# Tuning a nanobody against a DUF930 protein

The target is a DUF930 domain-containing protein from Hyphomicrobiales.

Target sequence: MVRTAVASIIAALILFSGPASASDKLQKHLEDILKRMDPATRLEQVCDAEAMKRINRDNRELRIDRSVVSAITEPRVKGDTLSGSGAAFRSRGKWYQYSFTCKATPDRLRVISFEYKVGHEIPEAQWSQHGLYQ

Starting nanobody, numbered sequentially along the chain: QVQLVESGGGLVQAGGSLRLSCAASGYDYRYKFMGWFRQAPGKEREGVAAMSSNGLSTLYADSVKGRFTISRDKGKNTVYLQMDSLKPEDTATYYCAAFVNFFFEGNADQWGQGTQVTVSS

Predicted structure:
């Protein structure tokens, strides 16, 4: 039985960042965690976080609970910009491809701009080869 | 799916050391972190240490910082946890974990079966 759980996202944040209870405290903890990462890792993580925030904000009906900017292919880095066409998000138990361009601040703790285009549902038969699970 | 196998647990006296190993089969580059969690009886599972897949970032819980060191083999899918200056409160089942996203999808995508560490006084 394969388990994926939204509650686990909260638990992992608590386990490494100490107590987080409000959205402001969560944002501060995100930045504190990002500061502990190398710049390359930080860029991917901050852009994944922004994708979740932005796509959910724009598409509340989708209730996206996961995003992986490198799901299908590794994104490209140019300066502080991460872009790619092989990202995926999970919406109500299904995975969808998306493309994106994410420009971060020089310290890569925040995102200056995030643009995306939602693509097609990824067939379940393809999930395992991309490390995608329900 | 990636499978994670822990080893190296055991019984050790307070002040002693242990080294845990976690071998990953079928490694997938999309897992951006590997690390260790622990759970003592009656307590919630807590994060201990994590390392980014490129090996350049390490993160530690405050309770183990300075005593525990996470590392990896070059070119292998094996992560280690060196535990020095062990205390009775470090007694727990230790789980290896792999993650795609650290802080939004922070529950591991893969868990090992766990290895017991017992620190006696």
């Amino acid at each position: 039985m394969v388990r994926t759980a939204v509650a686990s996202i909260i638990a992992a944040l608590i386990l490494f960042s100490g107590p987080a209870s409000a959205s402001d405290k969560l944002q501060k903890h995100l930045e504190d965690i990002l500061k502990r990462m190398d710049p390359a890792t930080r860029l991917e993580q901050v852009c994944d976080a922004e994708a979740m925030k932005r796509i959910n904000r724009d598409n509340r009906e989708l209730r996206i609970d996961r995003s992986v900017v490198s799901a299908i292919t590794e994104p490209r880095v140019k300066g502080d910009t991460l872009s790619g066409s092989g990202a995926a998000f999970r919406s109500r138990g299904k995975w969808y491809q998306y493309s994106f361009t994410c420009k971060a601040t020089p310290d890569r703790l925040r995102v200056i701009s995030f643009e995306y285009k939602v693509g097609h549902e990824i067939p379940e038969a393809q999930w395992s080869q991309h490390g995608l699970y329900q | 799916q990636v499978q994670l196998v822990e080893s190296g647990g055991g019984l050790v006296q307070a002040g002693g050391s242990l080294r845990l190993s976690c071998a990953a089969s079928g490694y997938d580059y999309r897992y951006k972190f590997m690390g260790w969690f622990r759970q003592a009886p009656g307590k919630e599972r807590e994060g201990v240490a994590a390392m980014s897949s490129n090996g350049l970032s390490t993160l530690y819980a405050d309770s183990v910082k300075g005593r525990f060191t996470i590392s990896r083999d070059k070119g292998k899918n094996t992560v280690y946890l060196q535990m020095d200056s062990l205390k009775p409160e470090d007694t727990a089942t230790y789980y290896c974990a792999a993650f795609v996203n650290f802080f939004f999808e922070g529950n591991a995508d893969q868990w090992g079966q766990g290895t017991q560490v017992t620190v006696s006084s």

Every complex here is a computer model, and every binding outcome is predicted from those models rather than measured.

## Trial 1: S57H + F104M

With S57H + F104M, predicted affinity decreases sharply. In the parent, CDR2's S57 lies against target M37 and hydrogen bonds to target D38, while CDR3's F104 only grazes target I9. Histidine may be too bulky for the serine's spot, but the variant has no reliable pose and neither mutation is tested alone.

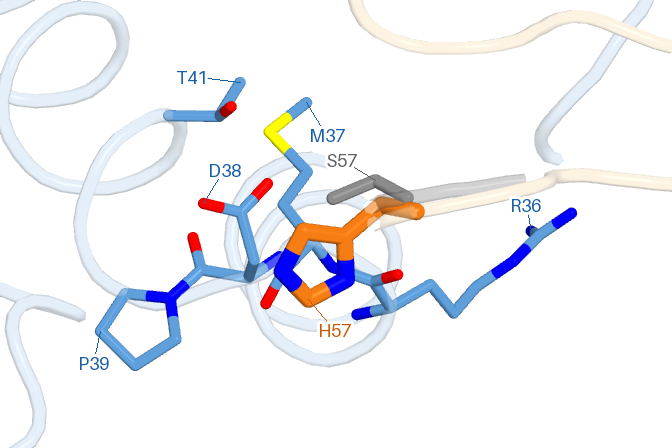
S57H laid onto the parent's pose near target M37, D38 and T41, with the old side chain gray, the new one orange and target residues blue. In every panel, a dashed line is a polar contact in that particular model; the text follows the consensus of the predictions, so the two can differ.

## Trial 2: K32R

K32R, in CDR1, comes out far ahead in the prediction and becomes the parent. Lysine already forms salt bridges with target E44 and E74. Arginine keeps both, packs against E44 and adds a hydrogen bond to target S70 as the pose shifts. Its broad guanidinium group can serve several partners at once, which probably suits this acidic patch.

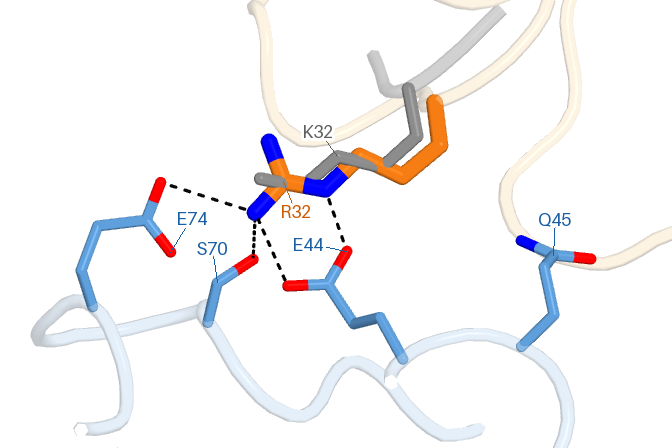
K32R with target E44, Q45, S70 and E74.

## Trial 3: D109N

D109N, in CDR3, is computed to be unfavorable. Asparagine preserves the aspartate's hydrogen bond and packing with target Y133, but loses the salt bridge to target R66. The two side chains are nearly the same shape, so the missing charge is the likely cost. The parent keeps D109.

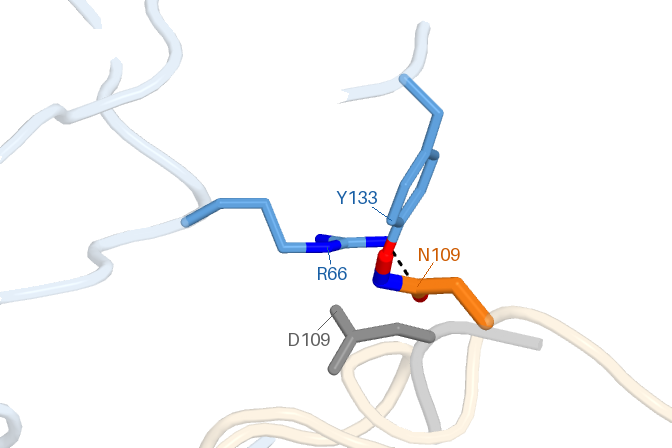
D109N with target R66 and Y133.

## Trial 4: N101L + F103Y

The CDR3 pair N101L + F103Y is inferior by the score and is dropped. Leucine replaces the asparagine's hydrogen bonds to target Q45 with packing on Q45 and D48. Tyrosine keeps the phenylalanine's contact with target L30 but exchanges I33 and L34 for A49. Either the lost bonds or a hydroxyl among greasy side chains could be responsible.

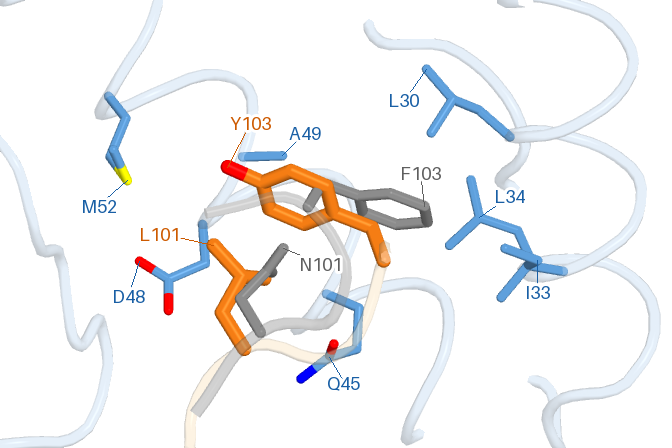
N101L + F103Y with target residues including L30, I33, L34, Q45 and D48.

## Trial 5: F33L

The predicted effect of F33L, in CDR1, is negative. Phenylalanine rests on target M37, T41 and Q45, whereas leucine only brushes M37 and Q45. Being hydrophobic is apparently not enough here, and the ring's reach seems to matter. F33 stays.

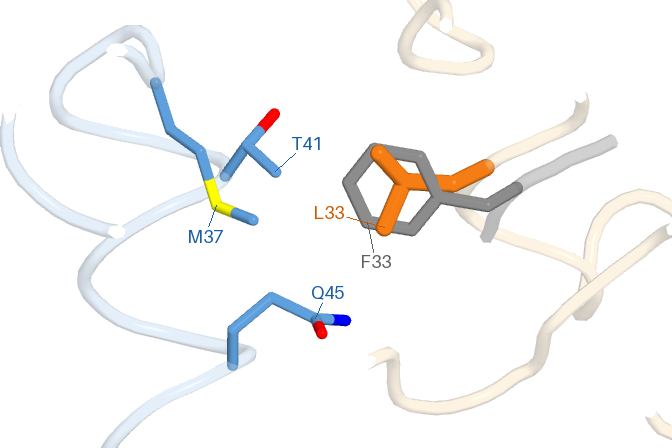
F33L with target M37, T41 and Q45.

## Trial 6: V100N

Predicted affinity increases with V100N, in CDR3, which joins K32R in the parent. Both valine and asparagine pack on target V68 and make a backbone hydrogen bond to target Q45. The pose shifts, bringing binder L59 onto target M37 and costing binder R30 several contacts. These changes offer no clear explanation for the gain.

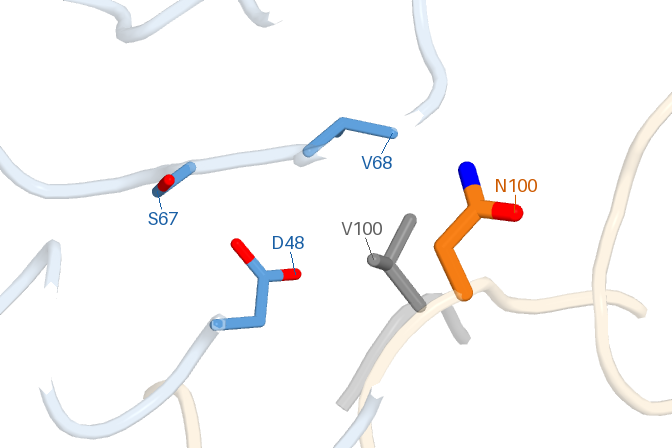
V100N with target D48, S67 and V68.

## Trial 7: N54R

N54R, in CDR2, comes out behind in the prediction and is set aside. Asparagine hydrogen bonds to target D38 and T41. Arginine reaches instead for target E44 and E74, and in the shifted pose binder L56 also leaves D38. Binder R32 already serves those glutamates in the parent, so the new salt bridges may not repay the loosened hold on D38.

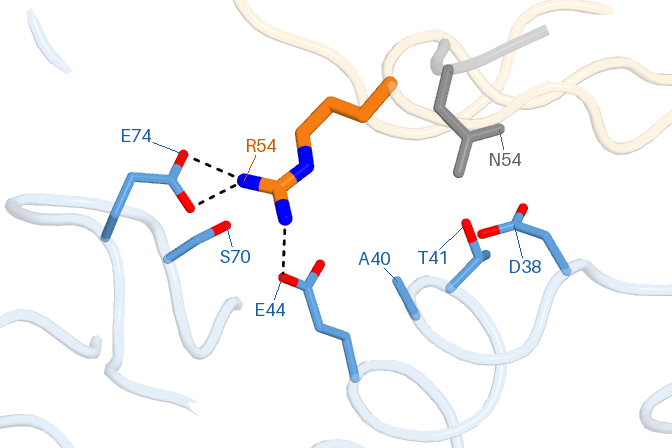
N54R with target residues including D38, T41, E44 and E74.

## Trial 8: N101L

On its own, N101L is computed to be strongly unfavorable. The parent's asparagine hydrogen bonds to target Q45 and D48, while leucine merely leans on D48. Nearby, binder F104 loses its packing on target D48 and S67. Together with trial 4, this suggests that a polar partner suits this part of the target, and N101 is retained.

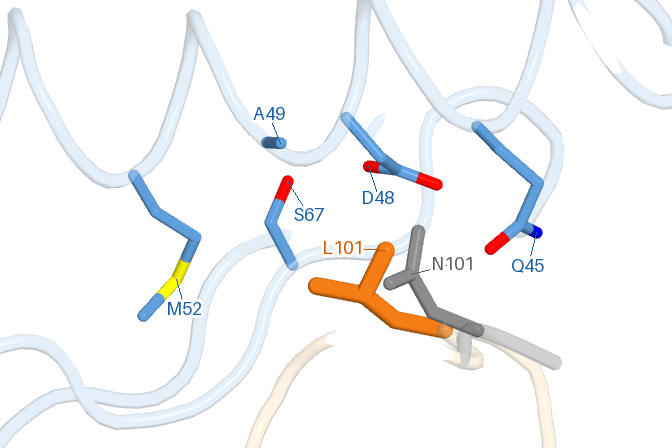
N101L with target residues including Q45, D48 and S67.

## Trial 9: R32F + F104L

R32F + F104L is far inferior by the score and goes no further. Phenylalanine at 32 touches target E44 but gives up the salt bridges to E44 and E74 and the hydrogen bond to S70. At 104, a ring spanning target D48, A49, M52, R66 and S67 becomes a leucine reaching only M52 and R66. The lost charge is a plausible culprit, though this pair cannot separate the effects.

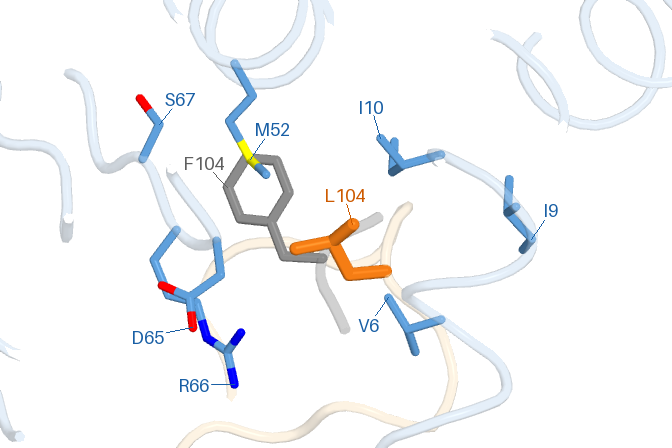
F104L with target residues including M52, R66 and S67.

## Trial 10: F99I

With F99I, in CDR3, predicted affinity decreases, so the parent stands. Neither side chain has a lasting contact with the target. The pose moves and binder L59 comes off target M37, so the effect may be indirect, perhaps through the shape of the loop.

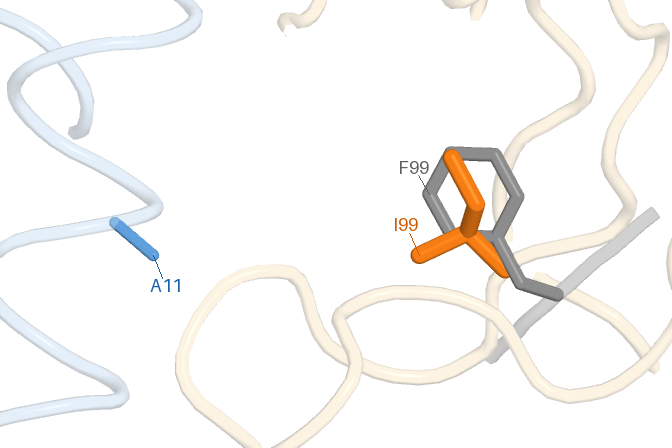
F99I with target A11.

## Trial 11: E105A

E105A, in CDR3, is about level with the parent in the prediction and is not adopted. The glutamate's hydrogen bond to target R66 comes from its backbone, while alanine sits against target S8 in a shifted pose. The acidic side chain seems to contribute little in this parent.

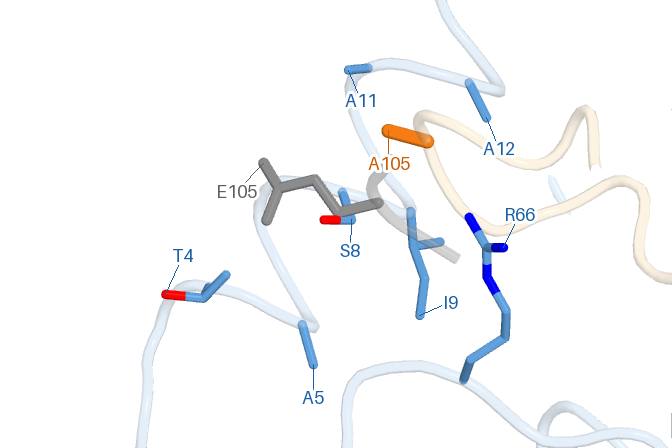
E105A with target residues including S8, I9 and R66.

## Trial 12: F99G

F99G has a negative predicted effect and is discarded. Position 99 again makes no stable target contact, yet binder F103 loses its packing on target L30, I33 and L34. Glycine may leave CDR3 too flexible to hold that ring in place.

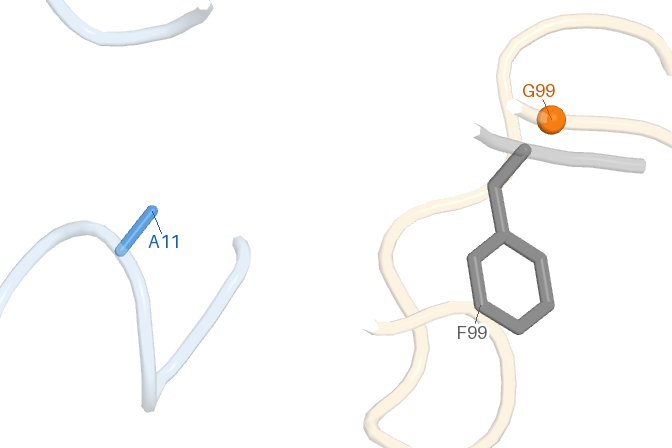
F99G with target A11.

## Trial 13: F99L

F99L is inferior by the score, and the parent keeps its phenylalanine. Leucine, like the residue it replaces, forms no persistent contact with the target. The pose shifts, but the contacts do not account for the decline.

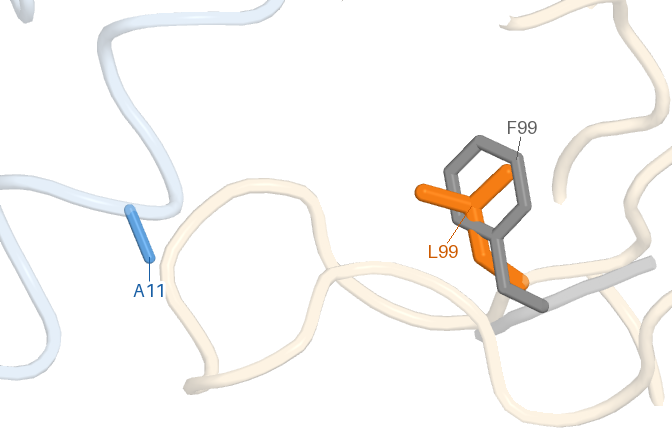
F99L with target A11.

## Trial 14: R32L

R32L comes out far behind in the prediction. Arginine's salt bridges to target E44 and E74 and its hydrogen bond to S70 all vanish, leaving a leucine that skims target T41, E44 and Q45. This single mutation supports the idea, raised in trial 9, that the patch needs a positive charge. R32 remains.

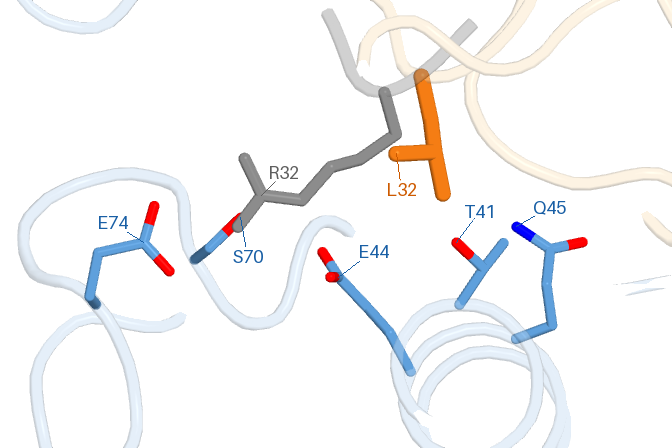
R32L with target T41, E44, Q45, S70 and E74.

## Trial 15: N54L + G106E

Predicted affinity decreases steeply with N54L + G106E, and neither is kept. Leucine cannot make the asparagine's hydrogen bonds to target D38 and T41, and finds no lasting contact instead. In CDR3, G106 grazes target S8 and R66, while glutamate grazes V2 and R3. Losing the bonds at 54 echoes trial 7, but replacing glycine could also strain the loop.

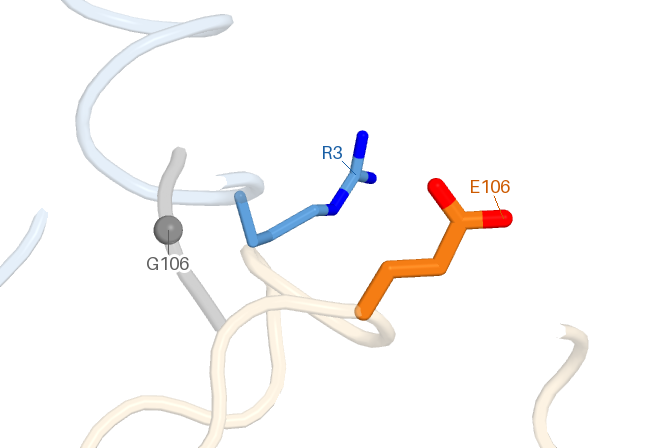
G106E near target R3, with the old binder laid onto the new pose.

## Trial 16: S52T + L56V

The CDR2 pair S52T + L56V is computed to be roughly neutral, leaving the parent unchanged. Threonine packs on target T41, which serine only brushes, and valine takes over the leucine's contact with target D38. Binder N54 loses its hydrogen bond to T41, and binder D109 parts from target Y133. Gains and losses may simply cancel.

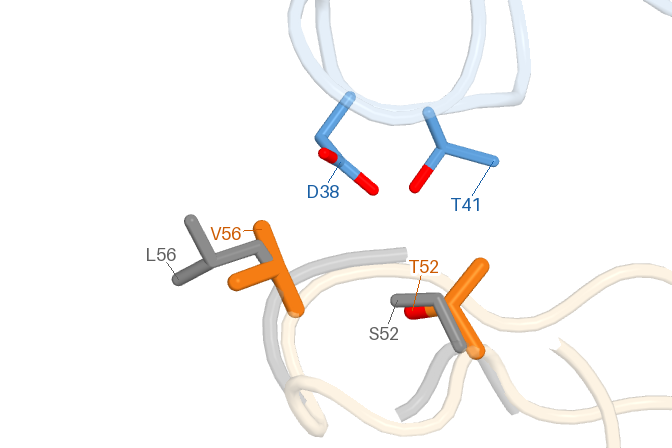
S52T + L56V with target D38 and T41.

## Trial 17: F99M + F104L

F99M + F104L is superior by the score and becomes the parent. Methionine at 99, like phenylalanine, has no steady hold on the target, and leucine at 104 keeps only target R66 from the ring's broad footprint. The pose shifts, however. Binder Y27 settles on target S128 and Q129, binder N101 bonds to the backbone of target S67, and binder K65 moves away from the like-charged target R36. This rearrangement may explain the gain, but neither mutation can be credited alone.

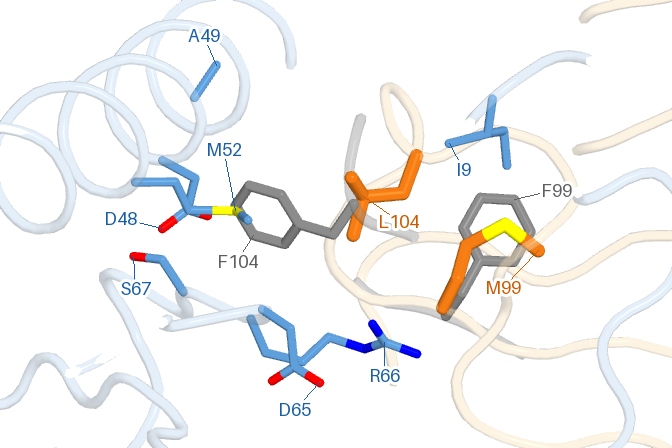
F99M + F104L with target residues including D48, A49, M52, R66 and S67.

## Trial 18: F103A

The predicted effect of F103A, in CDR3, is negative, so it is left out. In this parent the ring covers target L30, Q45, D48, A49 and M52, and alanine holds on to none of them. Binder F102 moves onto target L30 and A49 but leaves I33, which apparently fails to make up for the missing ring.

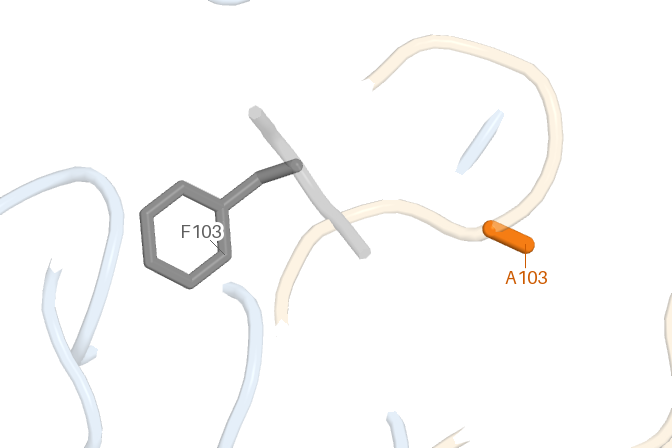
F103A, with the old binder laid onto the new pose and no target residue close enough to draw.

## The resulting design

The best design comes from trial 17 and carries K32R + F99M + V100N + F104L. It is far ahead of the starting nanobody in the prediction, and its interface is modeled with confidence.

Final sequence: QVQLVESGGGLVQAGGSLRLSCAASGYDYRYRFMGWFRQAPGKEREGVAAMSSNGLSTLYADSVKGRFTISRDKGKNTVYLQMDSLKPEDTATYYCAAMNNFFLEGNADQWGQGTQVTVSS

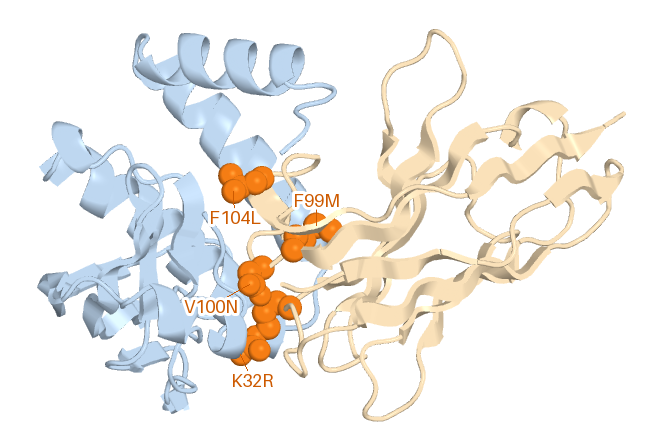
The whole final complex, with the target pale blue, the binder pale orange and side chains that differ from the start as orange spheres.

## What this target wants from a binder

The predictions favor charge in two places: arginine at binder position 32, facing target E44, E74 and S70, and aspartate at 109, facing target R66. They also favor aromatic bulk, with binder F33 on target M37, T41 and Q45, and binder F103 on the surface running from target L30 to M52. Binder F102, never mutated, packs on target I33 and M37.

Small polar residues do well around these contacts. Binder N54 and S57 hydrogen bond to target D38, and N101 bonds to target Q45 and D48 or to the S67 backbone, depending on the pose. Asparagine is also preferred to valine at 100, for unclear reasons. Methionine at 99 and leucine at 104 are supported only as a pair.

The models argue against hydrophobic replacements at 32 and 101, removing the charge at 109, shrinking the rings at 33 and 103, and arginine at 54. Position 99 also calls for care: it has no steady target contact, yet isoleucine, glycine and leucine there all lower predicted affinity.